Interviewer: What is the target?

Designer: A bacterial transcriptional regulator of the Rrf2 family, possibly just one domain of it.

Interviewer: Here is its sequence: MITITSKSRYAVSALVELARLGAGPGEKPVPIAELARRRNIPLQFLEQLFATLRRAGVLQSQRGVKGGYTFMKDPGELKLLEVVELLDGEVGAEAKDAGGVWSEAVEALRAVLGGTTVGDVLQQEAEAAGGQMYHI

And here is the starting design, an 81-residue minibinder: MIKKLKKEIKKLKKSKKFTKLLKALEKFLKIIEKEENEESKEAIEMIEYALDLIEKNIKFKSFYYEDIIFLIIEIFNFLMN

In silico complex, binder last:
């Protein structure tokens, strides 16, 4: 089974951090080493993931001292299903042929991933932190 | 044990939060009920843990949302194997 691996987990974590730092389309790029450090991701691994996402039109890169990555696609519209399927292949592909309850489970899982954006994950993190973080 | 978890899902649905996550867990329980010759203790425990995290998120606004999403993916992968 090749569905969802550490690739997708690390990629989503880094994308949420990129969104938190405000690197939307046209904004200031964030160096990939900074993302790797902030989310505790091996740098070379993240470089591979982000290269794939750049080729797919999810991210845009800029070279140089002030270089880094920005979103090409609005993180508020970037679905987790999209990221997962770019990195790990079609969700539930092997279970589709099992029929019945498996088809229902695949549909439910795809609904979670396709109904959740990077922006939604960021918003959940901000709501948990924003009510408490700066008062302590 | 499955009956207990179904009751917990029904309870958590009243919050109207995480409806898609709860629905996915409900479907995973259906798989266990229908295809399990030997009830998978590990899958049931993973579902119970996911429900605990969802409840904590609702009650305390803990930000485990990303972890919960990836946990249900892990449960699905476990059930497929």
């Amino acid at each position: 089974m090749i569905t969802i691996t550490s690739k997708s987990r690390y990629a989503v974590s880094a994308l949420v951090e990129l969104a938190r730092l405000g690197a939307g389309p046209g904004e200031k790029p964030v160096p990939i080493a900074e993302l790797a450090r902030r989310r505790n991701i091996p740098l070379q691994f993240l470089e591979q993931l982000f290269a794939t996402l750049r080729r797919a039109g999810v991210l845009q890169s800029q070279r140089g001292v002030k270089g880094g990555y920005t979103f090409m696609k609005d993180p508020g519209e970037l679905k987790l299903l999209e990221v997962v399927e770019l990195l790990d292949g079609e969700v539930g592909a092997e279970a589709k042929d099992a029929g019945g309850v498996w088809s229902e489970a695949v549909e439910a899982l795809r609904a979670v991933l396709g109904g959740t954006t990077v922006g939604d994950v960021l918003q959940q993190e901000a709501e948990a932190a924003g009510g408490q973080m700066y008062h302590i | 044990m499955i009956k207990k978890l179904k009751k917990e899902i029904k309870k958590l649905k009243k919050s109207k939060k995480f409806t898609k996550l709860l629905k996915a867990l409900e479907k995973f329980l259906k798989i266990i009920e229908k295809e399990e010759n030997e009830e998978s203790k590990e899958a049931i425990e993973m579902i119970e843990y996911a429900l605990d995290l969802i409840e904590k998120n609702i009650k305390f606004k803990s930000f485990y949302y990303e972890d919960i999403i990836f946990l249900i993916i892990e449960i699905f992968n476990f059930l497929m194997n």

Where is the site?

Designer: Mostly on target helices. Binder helix 2 lies along target V101 to V112, while helix 4 reaches target I4, R9, V12 and Q124. Every structure and binding outcome here is computed, not measured.

Interviewer: Rate I72->D as a substitution in the binder.

Designer: Harmful, most likely, by the prediction. In helix 4, both side chains only graze target L109, so that contact explains little. A charge may be costly in these hydrophobic surroundings.

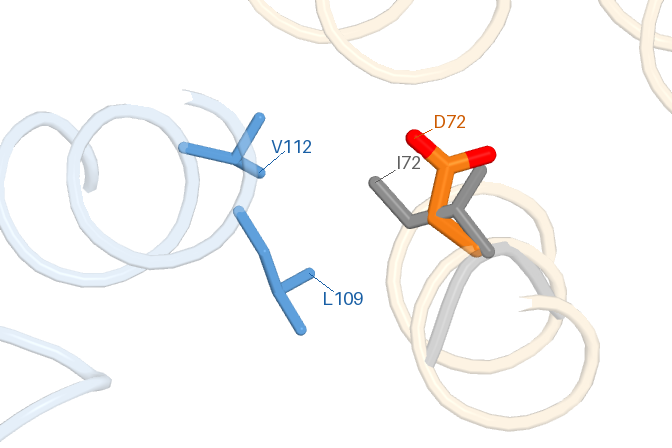
Binder I72->D near target L109 and V112, with the old side chain gray, the new one orange and target residues blue. Dashes in these pictures mark polar contacts in a single prediction; the text follows the consensus of the predictions, so the two can differ.

Interviewer: Rate I73->M: helps, hurts, or neutral?

Designer: Neutral, as modeled. This helix 4 residue keeps target L113 and exchanges I4 for V84, apparently an even hydrophobic trade.

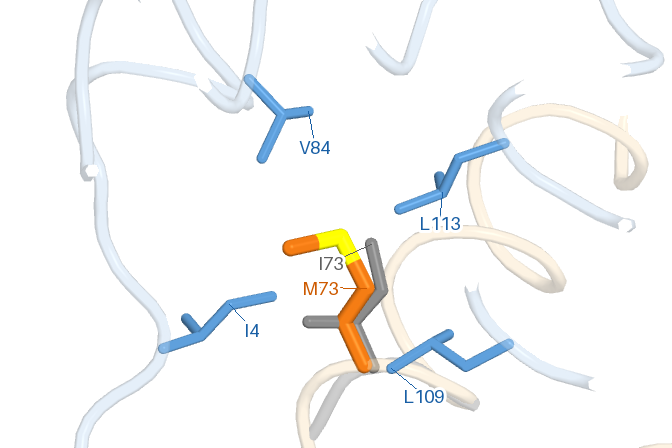
I73->M among target I4, V84, L109 and L113.

Interviewer: Assume E35->Y is introduced. Is binding predicted to drop?

Designer: No, it's predicted to stay level. The loop glutamate lies against target W102 and hydrogen-bonds to it, whereas tyrosine merely brushes V101 and W102. That bond seems dispensable.

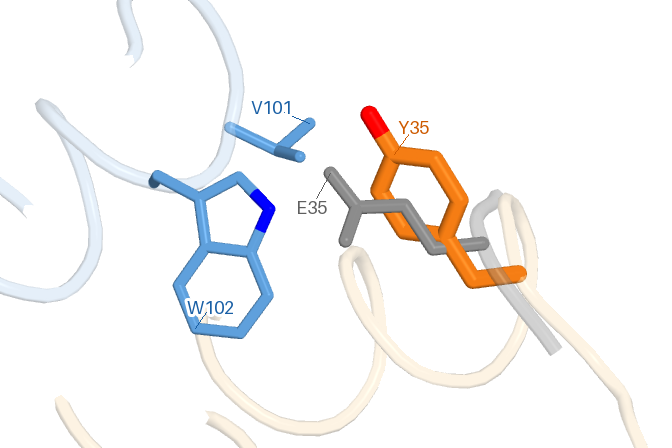
E35->Y beside target V101 and W102.

Interviewer: How do Y65->L and F76->Y rate together?

Designer: Beneficial, most likely, in the model, and this becomes the current lead. Both are in helix 4. Leucine gives up tyrosine's contacts with target T116 and V121 but keeps Q124, adding a hydrogen bond to it through the backbone. Y76 retains target V106 and L109 while leaving G92 and W102. Binder Y64 also settles against target E125 and A128. The fit may improve overall, but neither substitution can be credited separately.

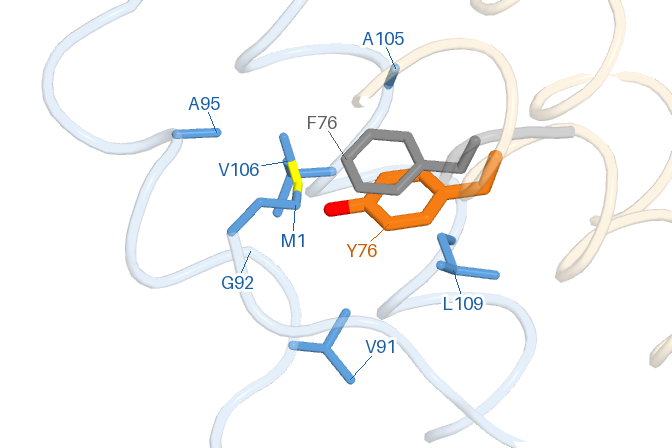
F76->Y with target G92, V106 and L109.

Interviewer: Does K61->E with E66->F help, hurt, or neither?

Designer: Neither, by the prediction. Loop position 61 hardly reaches the target either way. In helix 4, F66 removes a negative charge near target E125 and extends from V12 to R9, S13 and V121. Binder Y64 loses its packing, though, which may offset that.

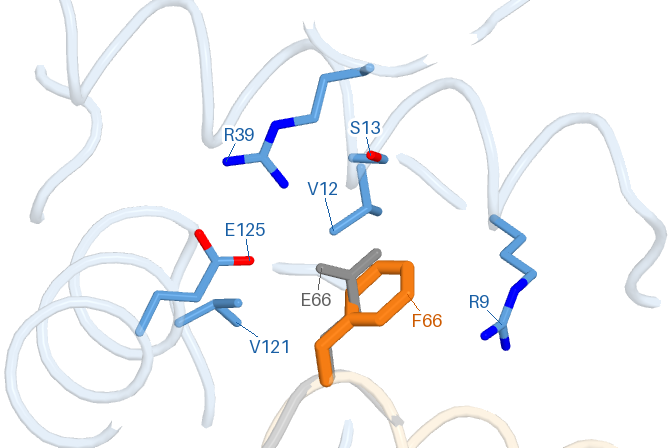
E66->F near target R9, V12, S13, V121 and E125.

Interviewer: Assume K20->R and K34->Q, both in helix 2. Is a drop in binding predicted?

Designer: No, it should stay level in the model. Arginine keeps target A111 and V112 and adds G115, while glutamine keeps V101 but loses W102. A gain and a loss could be canceling.

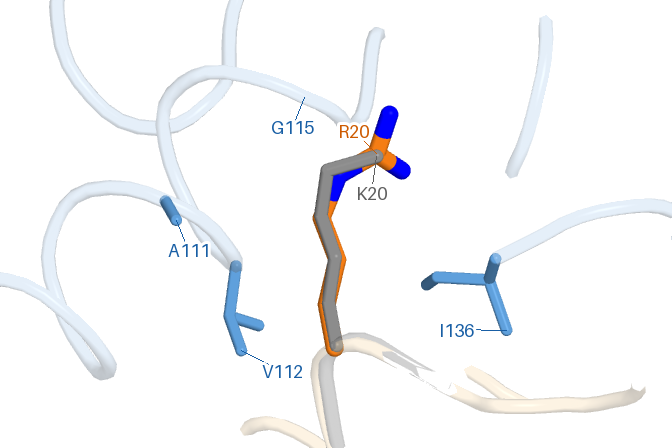
K20->R beside target A111, V112 and G115.

Interviewer: Rate F28->Q combined with K61->L.

Designer: Very harmful, most likely: the model no longer places the binder reliably, so there are no new contacts to read. F28, in helix 2, rests on target A105 in the current lead, while K61 just skims A128 and Q132. I suspect the lost aromatic ring, but the pair doesn't isolate it.

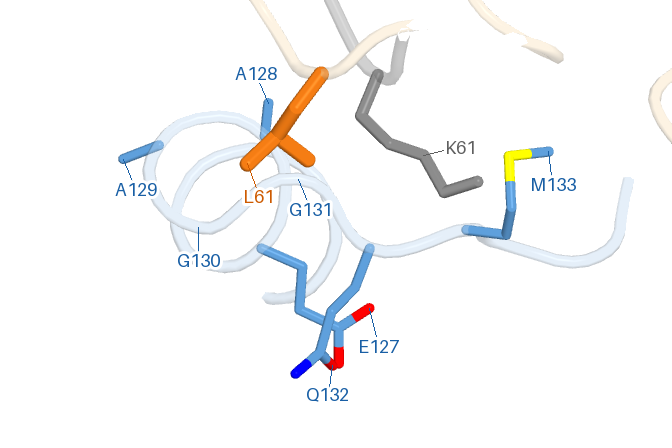
K61->L near target E127, A128 and Q132, with the variant laid onto the earlier design's pose.

Interviewer: And K20->R alone: helps, hurts, or neutral?

Designer: It helps predicted binding and joins Y65->L and F76->Y in the current lead. Arginine preserves lysine's contacts with target A111 and V112, reaches G115, and now hydrogen-bonds to that residue's backbone. Its longer reach and guanidinium group plausibly suit an exposed carbonyl. The earlier pairing with K34->Q lacks this bond, so glutamine may mask the benefit.

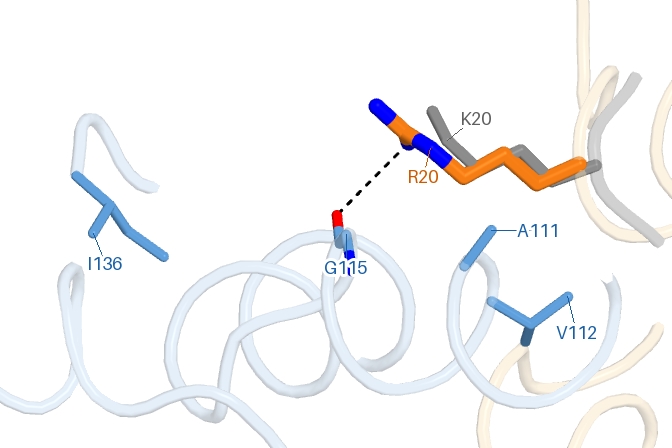
K20->R with target A111, V112 and G115.

Interviewer: Suppose A24->Y goes in. Is binding predicted to drop?

Designer: Yes, it's predicted to drop sharply. Alanine in helix 2 sits against target A108. Tyrosine adds L109, but binder K27 loses target A105 and A108, and binder K30 loses V101. The ring probably wedges closely packed helices apart.

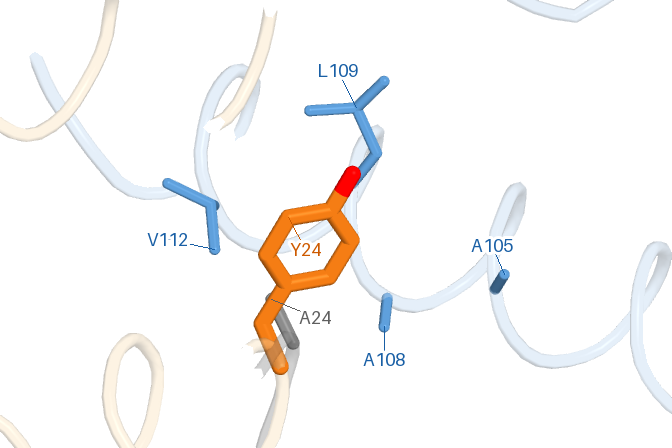
A24->Y facing target A105, A108, L109 and V112.

Interviewer: How would you rate F28->Y with L65->Y?

Designer: Very harmful, most likely, as computed. Y28 still touches target A105. Y65 adds T116 but loses the backbone hydrogen bond to Q124, and binder Y64, E66 and I69 each shed a contact. Undoing the leucine may contribute, as may a hydroxyl in a hydrophobic spot at 28. This trial can't separate them.

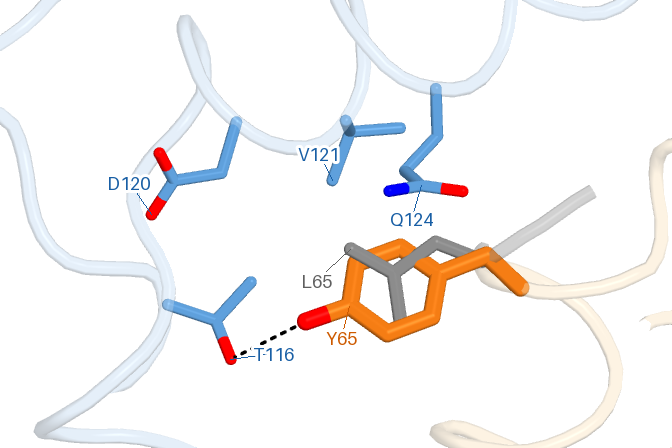
L65->Y beside target T116, V121 and Q124.

Interviewer: Rate L65->V plus E66->I: helps, hurts, or neutral?

Designer: Neutral, the model says. Valine loses target V121 but retains Q124 and the backbone bond, which needs no particular side-chain donor. Isoleucine keeps V12 and swaps S13 for V121, perhaps covering for the shorter valine.

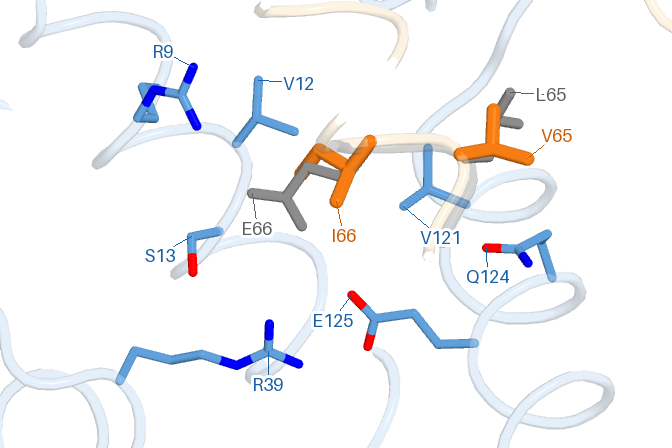
L65->V and E66->I near target V12, S13, V121 and Q124.

Interviewer: With only E66->M, is binding predicted to drop?

Designer: No, it's predicted to hold steady. Methionine meets target V12 and S13 just as glutamate does. Removing the like charge near target E125 brings no clear gain, so that repulsion is probably mild.

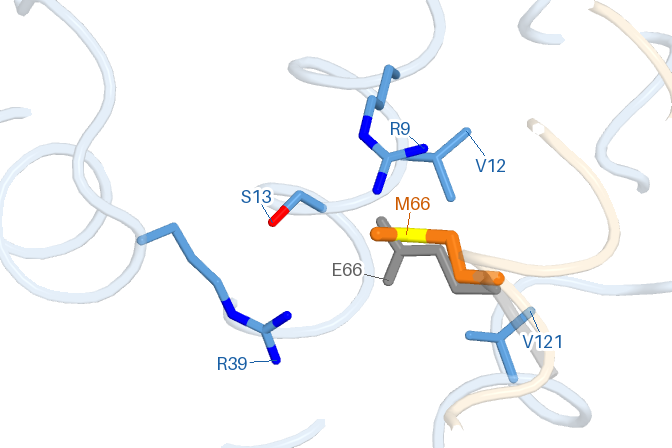
E66->M with target R9, V12 and S13.

Interviewer: Rate K56->R together with E66->M.

Designer: Neutral, most likely, on the prediction. Position 56, in helix 3, makes no lasting target contact with either basic side chain, and M66 again lies against V12 and S13.

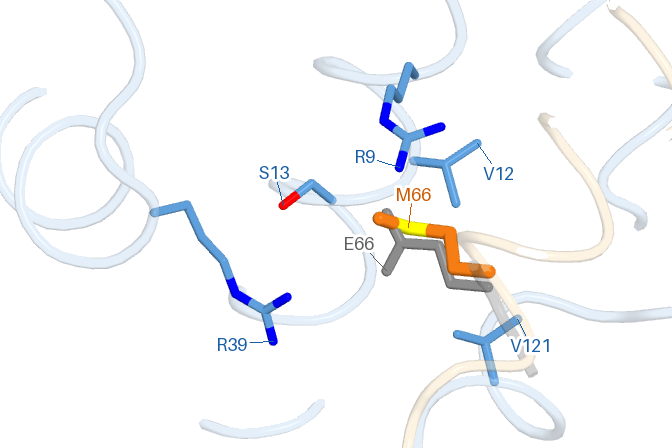
E66->M, from the pair with K56->R, near target V12 and S13.

Interviewer: Does I31->F help, hurt, or leave things alone?

Designer: It hurts predicted binding. Isoleucine in helix 2 fits against target V101 and W102, while phenylalanine keeps W102 and trades V101 for K96. Despite new contacts elsewhere, binder K30 loses its salt bridge to target E104, and R20 its packing on G115. The larger ring may shift the helix.

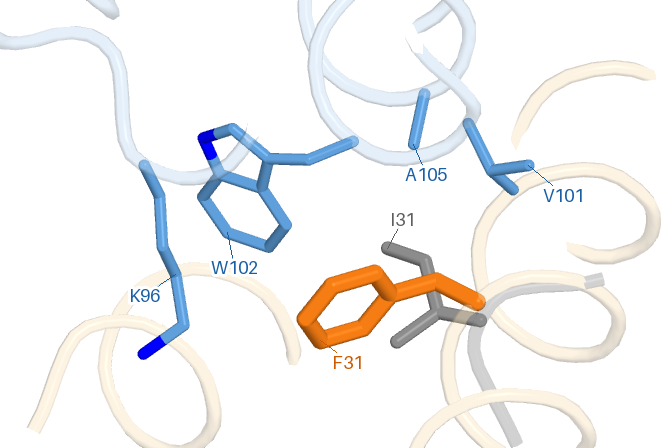
I31->F among target K96, V101 and W102.

Interviewer: Assume E42->I and I72->A. Is binding predicted to drop?

Designer: Yes, it's predicted to fall. Position 42, in helix 3, stays clear of the target, and alanine loses isoleucine's faint touch on L109. Direct contacts explain little. Since aspartate at 72 also fares worse, I72 may support the binder's own packing, though E42->I could share the blame.

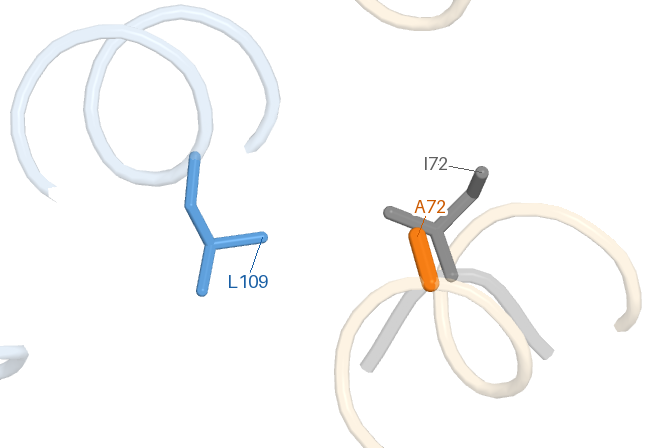
I72->A near target L109.

Interviewer: Rate E35->F with F63->Y, both in loops.

Designer: Neutral, most likely, as modeled. F35 presses on target W102, which glutamate only grazes in the current lead, yet no benefit shows. Position 63 keeps its backbone hydrogen bond to target Q124 with either ring.

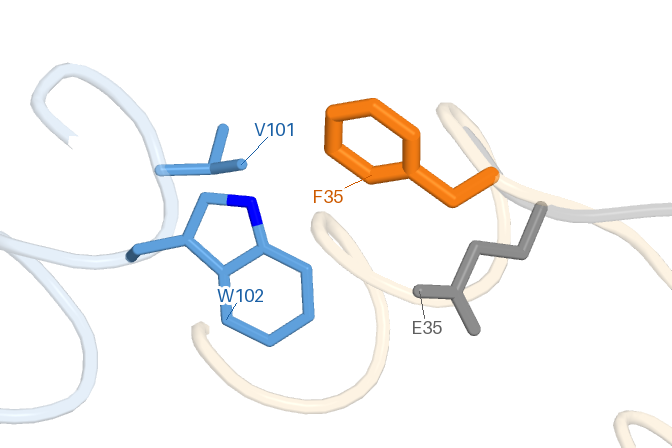
E35->F beside target V101 and W102.

Interviewer: Rate K27->A with I73->V: helps, hurts, or neutral?

Designer: Neutral, by the prediction. In helix 2, A27 still touches target E104 and A105 but loses A108 and the salt bridge to E104. Binder K30 also pairs with E104, which may make that bridge redundant. V73 keeps isoleucine's contact with target I4.

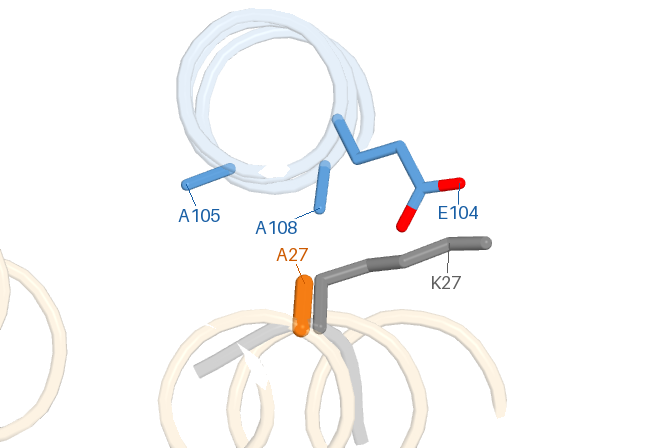
K27->A with target E104, A105 and A108.

Interviewer: Which design comes out best overall?

Designer: The one carrying K20->R, Y65->L and F76->Y. It is predicted to bind better than the start, with a confidently modeled interface.

Its sequence is: MIKKLKKEIKKLKKSKKFTRLLKALEKFLKIIEKEENEESKEAIEMIEYALDLIEKNIKFKSFYLEDIIFLIIEIYNFLMN

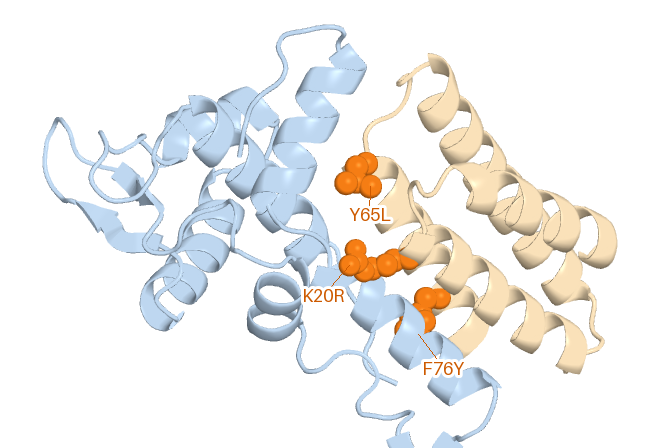
The final complex, target pale blue and binder pale orange, with side chains that differ from the start as orange spheres.

Interviewer: So what does this target want from a binder?

Designer: The predictions favor a snug helix 2: arginine at 20 reaching target G115's backbone, small alanine at 24 opposite A108, isoleucine at 31 against V101 and W102, and probably phenylalanine at 28 over A105. Binder K30 supplies a salt bridge to target E104.

In helix 4, they favor a compact aliphatic residue at 65, with its backbone bond to target Q124, together with tyrosine at 76 against V106 and L109. Binder D67 pairs with target R9, and F70 covers S8, R9 and V12, though neither is varied here. Positions 35 and 66 accept varied side chains, and 73 takes several hydrophobic ones.

They disfavor aromatic bulk at 24 or 31, a negative charge at 72 and, less certainly, shrinking I72 or putting polar groups at 28.